Changing a nanobody's loops against Leptonema PtsN

The target was a putative PTS IIA-like nitrogen-regulatory protein, PtsN, from Leptonema. The site combined helical surface with neighboring loops and part of a strand.

Target sequence: MNLKDIIPADRIFHYSESPADKYALLEDLMDRTLAGTAFVNKREKILEALLDRERSMSTGIGSGIAIPHCSTQHIEGMLASIAILNEKLPFEAVDDRPVGIVVLLLLSRNDFDRHIKTLAAIARAFNQENLRDAVAATTTADEVVALFEKLG

Starting nanobody (VHH): QVQLQESGGGLVQAGGSLRLSCAASEHNSSIKALGWFRQAPGKEREFVAAIFLSGGRTYYADSVKGRFTISRDNAKRTQYLQMSSLKPEDTAVYYCAASLFYLFPGYEDFYDYWGQGTQVTVSS

Structure prediction before any mutation:
Amino acid sequence: MNLKDIIPADRIFHYSESPADKYALLEDLMDRTLAGTAFVNKREKILEALLDRERSMSTGIGSGIAIPHCSTQHIEGMLASIAILNEKLPFEAVDDRPVGIVVLLLLSRNDFDRHIKTLAAIARAFNQENLRDAVAATTTADEVVALFEKLG
Amino acid sequence: QVQLQESGGGLVQAGGSLRLSCAASEHNSSIKALGWFRQAPGKEREFVAAIFLSGGRTYYADSVKGRFTISRDNAKRTQYLQMSSLKPEDTAVYYCAASLFYLFPGYEDFYDYWGQGTQVTVSS
Repeated sequence: MNLKDIIPADRIFHYSESPADKYALLEDLMDRTLAGTAFVNKREKILEALLDRERSMSTGIGSGIAIPHCSTQHIEGMLASIAILNEKLPFEAVDDRPVGIVVLLLLSRNDFDRHIKTLAAIARAFNQENLRDAVAATTTADEVVALFEKLG
Repeated sequence: QVQLQESGGGLVQAGGSLRLSCAASEHNSSIKALGWFRQAPGKEREFVAAIFLSGGRTYYADSVKGRFTISRDNAKRTQYLQMSSLKPEDTAVYYCAASLFYLFPGYEDFYDYWGQGTQVTVSS
């Protein structure tokens, strides 16, 4: 699995200023991810599933990374995006550190086992300190894609 | 490379108690969570319990809540599963596991290191 095949350049977003909190960020990032897809007509249902998942247990996995996600009948396949925050946000992460890299996954309920493996692979990729540091230093989506090709 | 080794399995009568231990071969500061899974004959491996190293939060499968307790001795790099009020349904090979990240404590795909397993048999 290569991250560039999962997170295309048009789903890589650099945030100069962060939204007010993690929930505002998740809503904004989800809306950017759904833009231009047929799934926008299910926006409220998808948002509810995403926020409910985050409320049940923080997806801040430590080291400045969060991987918010949801499994829903309102998505076909998988949509992934990444937010790179100039201003880190509190995320109630397991190590109590603020988050600067947020990888969003919106997953179809229909192929649960495959999507869980993809989620695990993304978490493992971002366990690499050199990838985290390199991504955090980028300013353009093309730089991130190049890093995914080299390191992902 | 962390190697995990379980011990403490054996035969116990229903209603009894047993403590499993899992020792790590070396320190790994990247480990985020420790867990226990079990596999009964003819069944898929299932989640039992997990403990997160940051903050010490614990999670349990519904089938073992109130009977099993996971804990860790950081100085000894050893985790424990205290099992009480054992039932014949608890008969299984028990595996300890360690994860470099934390999202779904109940899914084995999120665990990177696994022990070889220890047999627990609960007789009626």

All structures and binding outcomes here came from computational prediction, not measurement. Numbering runs sequentially along each chain, with no antibody scheme. Changed residues belong to the binder, and the partners they touch belong to the target. Binder positions 52–59 lie in CDR2 and 100–112 in CDR3. Each mutant was built on the baseline, meaning the best design so far.

1. The first mutant combined Phe101→Leu, Tyr102→Leu, Tyr107→Lys and Asp109→Leu. Phe101 had rested on Ala120, Ala123 and Arg124, Tyr102 on Met57 and Val94, and Tyr107 on Phe112 and Ile116, while Asp109 had a salt bridge to Lys117. Predicted binding was on par with the baseline, which stayed. Leu101 traded Ala120 for Asn127, and Leu102 only grazed Met57. Lys107 swapped packing for a salt bridge to Asp113, while Leu109 made the opposite exchange, lying against Ile116 and Lys117. Gains and losses may have cancelled.

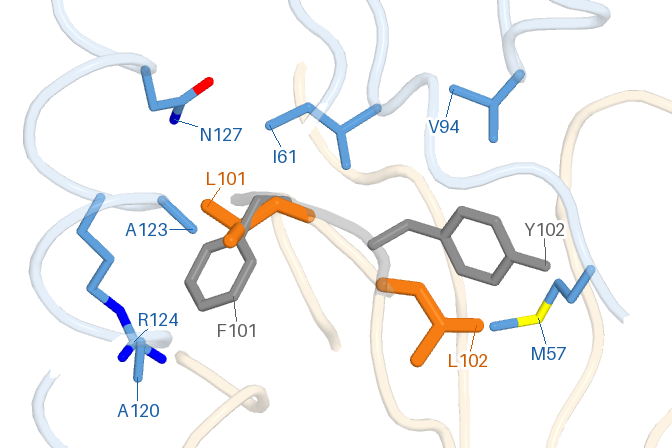
Phe101→Leu and Tyr102→Leu near target Met57, Val94 and Arg124, with old side chains gray, new ones orange and target residues blue. Throughout, dashed lines are the polar contacts of just the one model drawn; the text counts only contacts that most of the models share.

2. Next came Ser54→Phe, Tyr102→Phe, Pro105→Thr and Phe110→Lys. Ser54 had hydrogen-bonded to the Val94 backbone, Tyr102 and Pro105 had touched Met57, and Phe110 had covered Ile116, Leu119 and Ala120. This mutant was expected to bind more weakly and was dropped. It had no reliable placement to inspect, but putting charged lysine against that hydrophobic patch was a plausible cost.

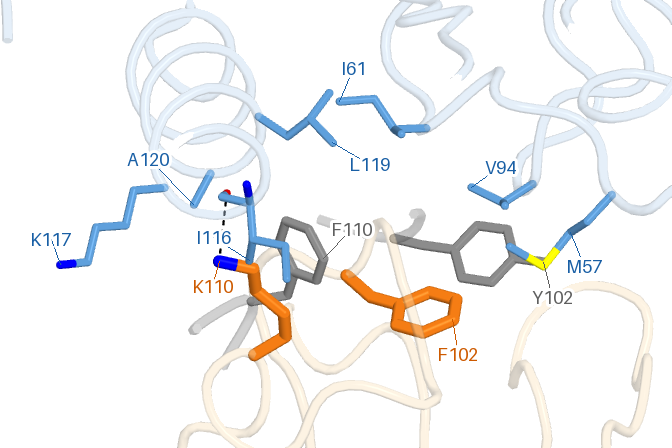
Tyr102→Phe and Phe110→Lys with target Met57, Val94, Ile116 and Leu119.

3. Tyr59→Thr and Tyr111→His replaced one ring lying on Met57 and another just brushing Arg124. The predicted effect on binding was unfavorable, so neither was kept. The complex could not be modeled with confidence, and those modest original contacts did little to explain why.

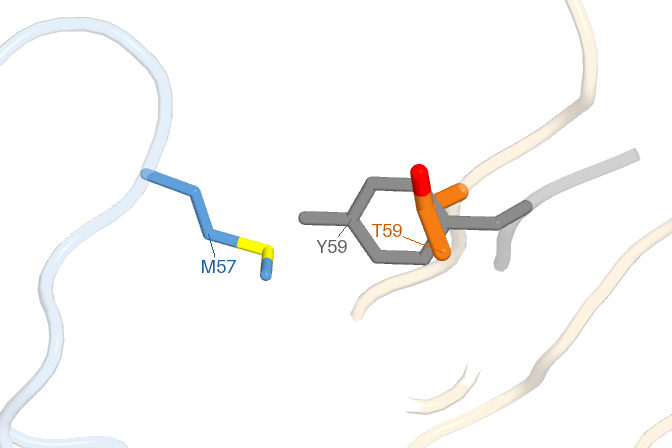
Tyr59→Thr beside target Met57.

4. Tyr107→Val, Phe110→Ile, Tyr111→Leu and Asp112→Arg came together. The first two old residues had shared Ile116, Tyr111 had grazed Arg124, and Asp112 had formed a salt bridge with it. Predicted affinity decreased, and the baseline stood. No dependable pose emerged. Smaller side chains probably covered the helix less well, and the new arginine may have repelled target Arg124.

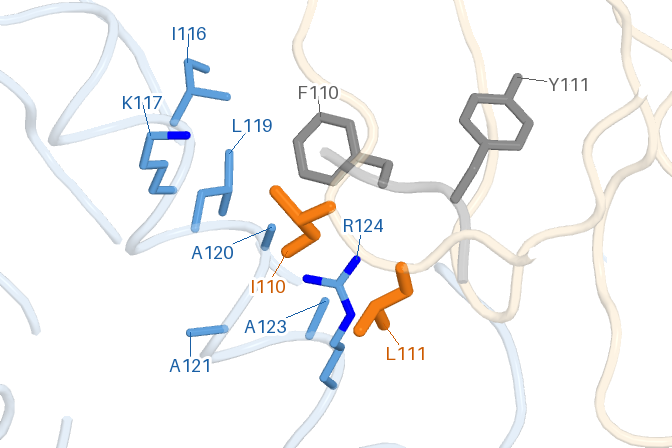
Phe110→Ile and Tyr111→Leu laid onto the earlier pose, near target Ile116, Leu119 and Arg124.

5. Leu103→Met and Phe104→Gln altered the middle of CDR3. Leu103 had nestled among Thr59, Ile61, Ile67 and Leu119, and Phe104 against His69, Ile116 and Leu119. In the model, binding appeared essentially unaffected, and the baseline remained. Met103 held on to Ile61 and Leu119, while Gln104 hydrogen-bonded to Arg53 and His69. Those polar bonds may have made up for the lost packing.

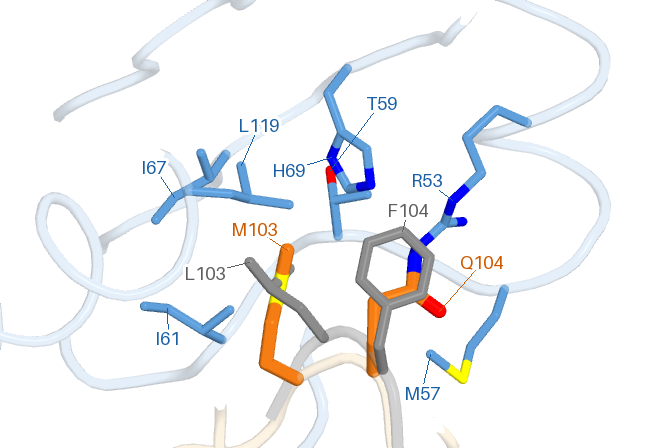
Leu103→Met and Phe104→Gln among target Arg53, Ile61, His69 and Leu119.

6. Leu103→Glu and Phe110→Leu changed two residues that had both leaned on Leu119, the first also reaching Ile61 and Ile67. The pair presumably made a poorer binder than the baseline and was discarded. Its placement was uncertain. Burying a carboxylate among aliphatic side chains is usually costly, though shrinking the binder's Phe110 could also have mattered.

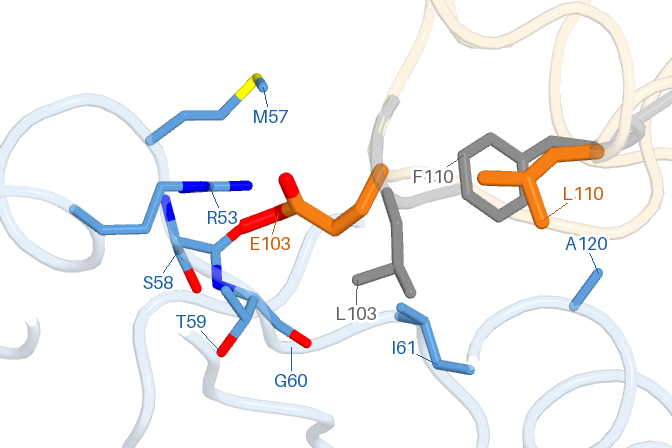
Leu103→Glu and Phe110→Leu with target Thr59, Ile61 and Ala120.

7. This mutant carried Ser54→Arg, Tyr59→Glu, Tyr102→His and Asp109→Glu. Ser54 and Tyr102 had touched Val94, both tyrosines Met57, and Asp109 Lys117. It was predicted to bind far more strongly and became the baseline. Arg54 kept the Val94 contacts and added a salt bridge to Asp96. His102 packed against Met57, Thr59, Ile61 and Val94 and hydrogen-bonded to the Ser58 backbone. Glu59 made no lasting contact, and Glu109 lay along Ile116 and Lys117 without the salt bridge. Elsewhere, binder Arg57 reached Met57 and Phe101 reached Ile61 and Asn127, while Leu103 let go of Arg53 and Leu119. A closer fit to the target's loops was a likely reason, though no change was isolated.

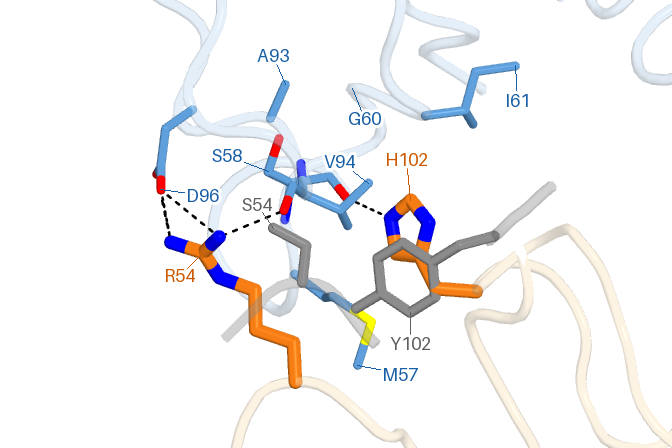
Tyr102→His and Ser54→Arg with target Met57, Ser58, Ile61, Val94 and Asp96.

8. Arg54→Ser and Leu103→Pro replaced the partner of Val94 and Asp96 and the side chain sitting among Thr59, Ile61 and Ile67. The computed effect was unfavorable, and both were dropped. The binder shifted, and neither new residue held a steady contact. Serine had reached Val94 in the starting design, so suspicion fell more on proline, which shortens the side chain and restricts the backbone.

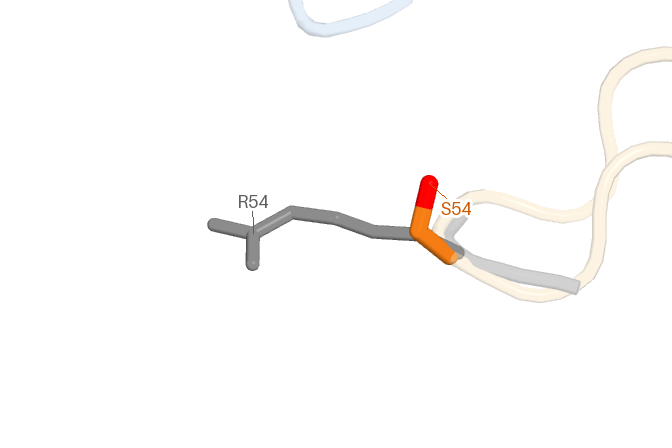
Arg54→Ser, with the old binder laid onto the new pose and no target residue close enough to draw.

9. Phe52→Ile, Arg54→Tyr, Arg57→Ser and His102→Tyr followed. Binder Phe52, Arg57 and His102 had all contacted Met57, while Arg54 had held Val94 and Asp96. Modeled affinity fell sharply, leaving the baseline in place. Ile52 hardly reached Met57, Ser57 lost it, and Tyr54 retained only Val94 packing. Tyr102 still fitted the loop, hydrogen-bonding to the Ser58 and Gly60 backbone, but lost Thr59. Thinner coverage of Met57 may have contributed.

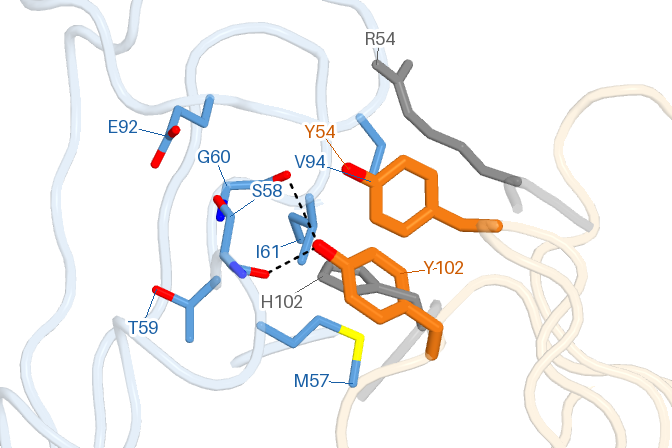
His102→Tyr and Arg54→Tyr near target Met57, Ser58, Gly60 and Val94.

10. Phe101→Ile, Phe104→Pro, Tyr107→Met and Asp112→Tyr were combined. Phe101 had spanned Ile61 to Asn127, Phe104 and Tyr107 had covered Phe112 and Ile116, and Asp112 had paired with Arg124. They appeared to impair modeled binding severely and were rejected. No trustworthy pose resulted. Losing so much aromatic packing along with a salt bridge was probably too much at once.

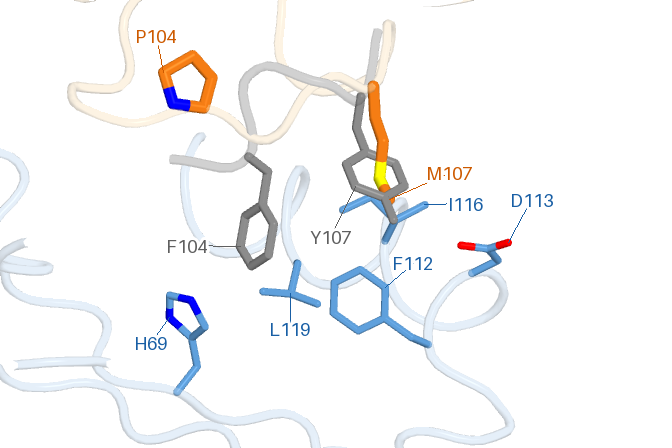
Tyr107→Met and Phe104→Pro laid onto the earlier pose, near target His69, Phe112, Asp113 and Ile116.

11. Arg54→Tyr and Tyr107→Phe changed residues that had made polar bonds, Arg54 to Val94 and Asp96, and Tyr107 to Asp113. The mutant presumably bound about as well as the baseline, which was retained. Those bonds vanished, but Tyr54 still packed on Val94, and Phe107 on Phe112 and Ile116. The polar bonds thus seemed dispensable, perhaps because water competes for such partners.

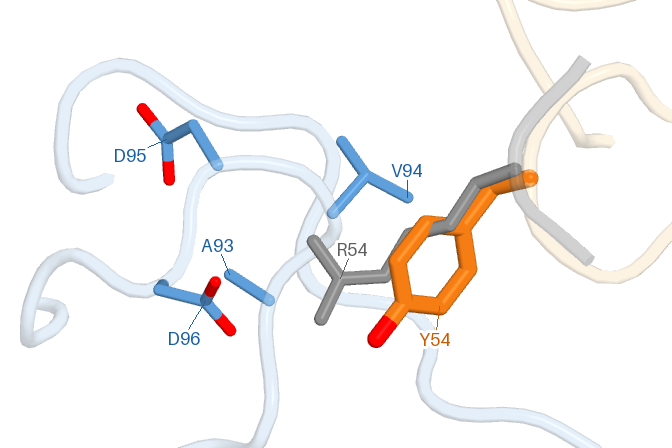
Arg54→Tyr beside target Val94 and Asp96.

12. Leu100→Val and Glu109→Asp shortened a residue skimming Asn127 and another lying on Ile116 and Lys117. Expected binding matched the baseline, so neither was adopted. Val100 remained marginal, and Asp109 regained the Lys117 salt bridge. Position 109 kept its backbone hydrogen bond to Arg124 with aspartate, glutamate and earlier leucine, which may explain its tolerance.

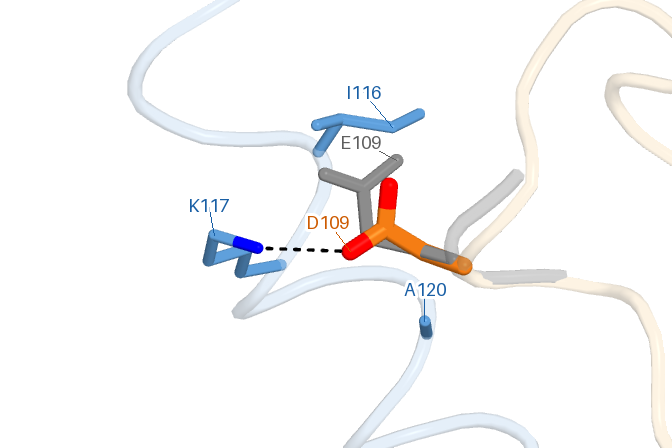
Glu109→Asp near target Ile116, Lys117 and Ala120.

13. This mutant had Arg54→His, Phe101→Ile, His102→Ser and Glu109→Ala. Arg54 had gripped Val94 and Asp96, Phe101 and His102 had shared Ile61, and Glu109 had touched Ile116 and Lys117. The predicted effect was strongly unfavorable, and the set was dropped. The binder could not be placed confidently. Since positions 54 and 109 had tolerated other changes, losing the adjacent rings at 101 and 102 seemed the likelier cause.

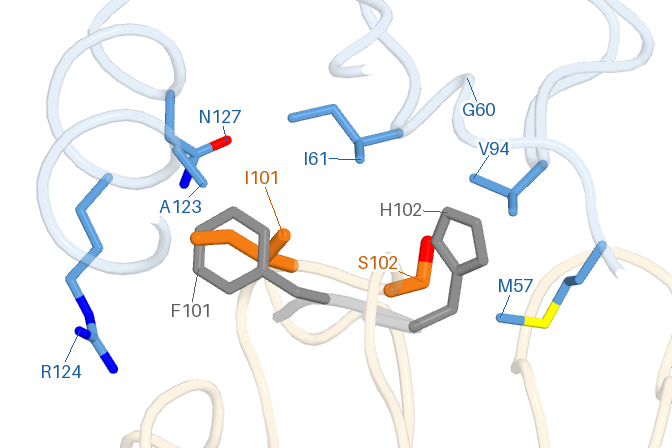
Phe101→Ile and His102→Ser with target Met57, Ile61, Val94 and Arg124.

14. Leu53→Ala and Gly106→Arg changed two binder residues with no stable target contact. Predicted affinity increased, and this became the baseline. Neither new residue made a steady contact either, so the interface offered no explanation. An effect on loop shape was possible but untested.

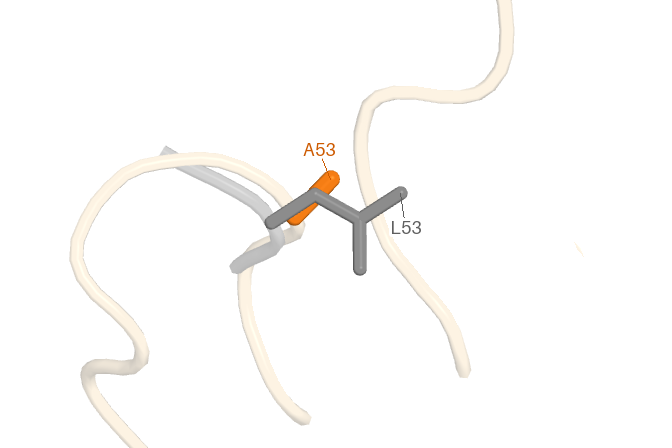
Leu53→Ala, with no target residue near enough to draw.

15. Leu100→Phe and Phe110→Leu altered a residue grazing Asn127 and the ring covering Ile116, Leu119 and Ala120. They appeared to weaken modeled binding greatly and were not kept. Phe100 stayed peripheral, while Leu110 retained only Ala120. Leucine was probably too small to span the patch, consistent with the predicted losses in every other mutant that replaced Phe110.

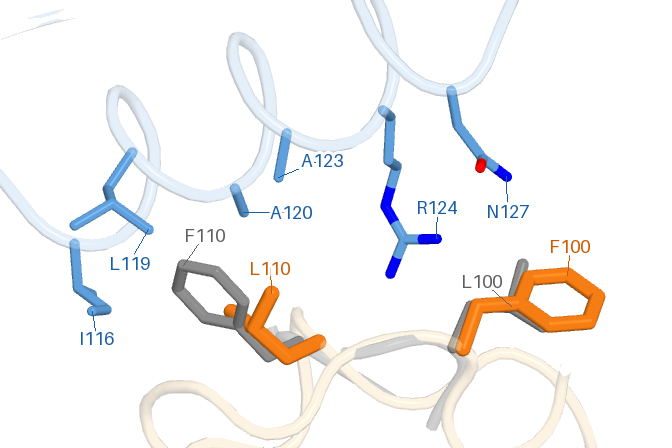
Phe110→Leu and Leu100→Phe near target Ile116, Leu119, Ala120 and Asn127.

The best design was mutant 14, carrying Leu53→Ala, Ser54→Arg, Tyr59→Glu, Tyr102→His, Gly106→Arg and Asp109→Glu. It had a confidently modeled interface and was predicted to bind far better than the starting nanobody.

Final sequence: QVQLQESGGGLVQAGGSLRLSCAASEHNSSIKALGWFRQAPGKEREFVAAIFARGGRTEYADSVKGRFTISRDNAKRTQYLQMSSLKPEDTAVYYCAASLFHLFPRYEEFYDYWGQGTQVTVSS

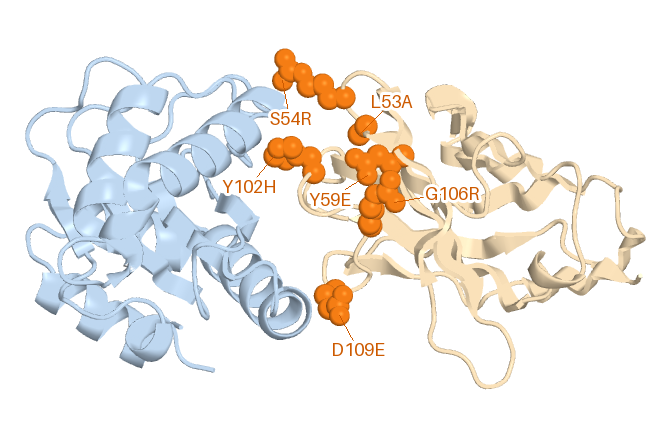
The final complex, with the target pale blue, the binder pale orange and side chains differing from the start as orange spheres.

The predictions favored a largely hydrophobic CDR3 covering both the target's helix and its loops. On the helix, that meant Phe110 over Ile116, Leu119 and Ala120, Phe101 reaching from Ile61 to Asn127, and acidic Asp112 facing Arg124. Rings at 104 and 107 suited target Phe112 and Ile116, although glutamine and lysine, respectively, were tolerated when they found polar partners. On the loops, the favored arrangement had His102 combining packing with a bond to the Ser58 backbone, leucine or methionine at 103 against Ile61, and binder Phe52 and Arg57 on Met57. Positions 54 and 109 were more forgiving.

The predictions argued against replacing Phe110, putting glutamate or proline at 103, removing the acid at 112, or stripping several rings together. Because every mutant combined changes, these single-position preferences remain inferences.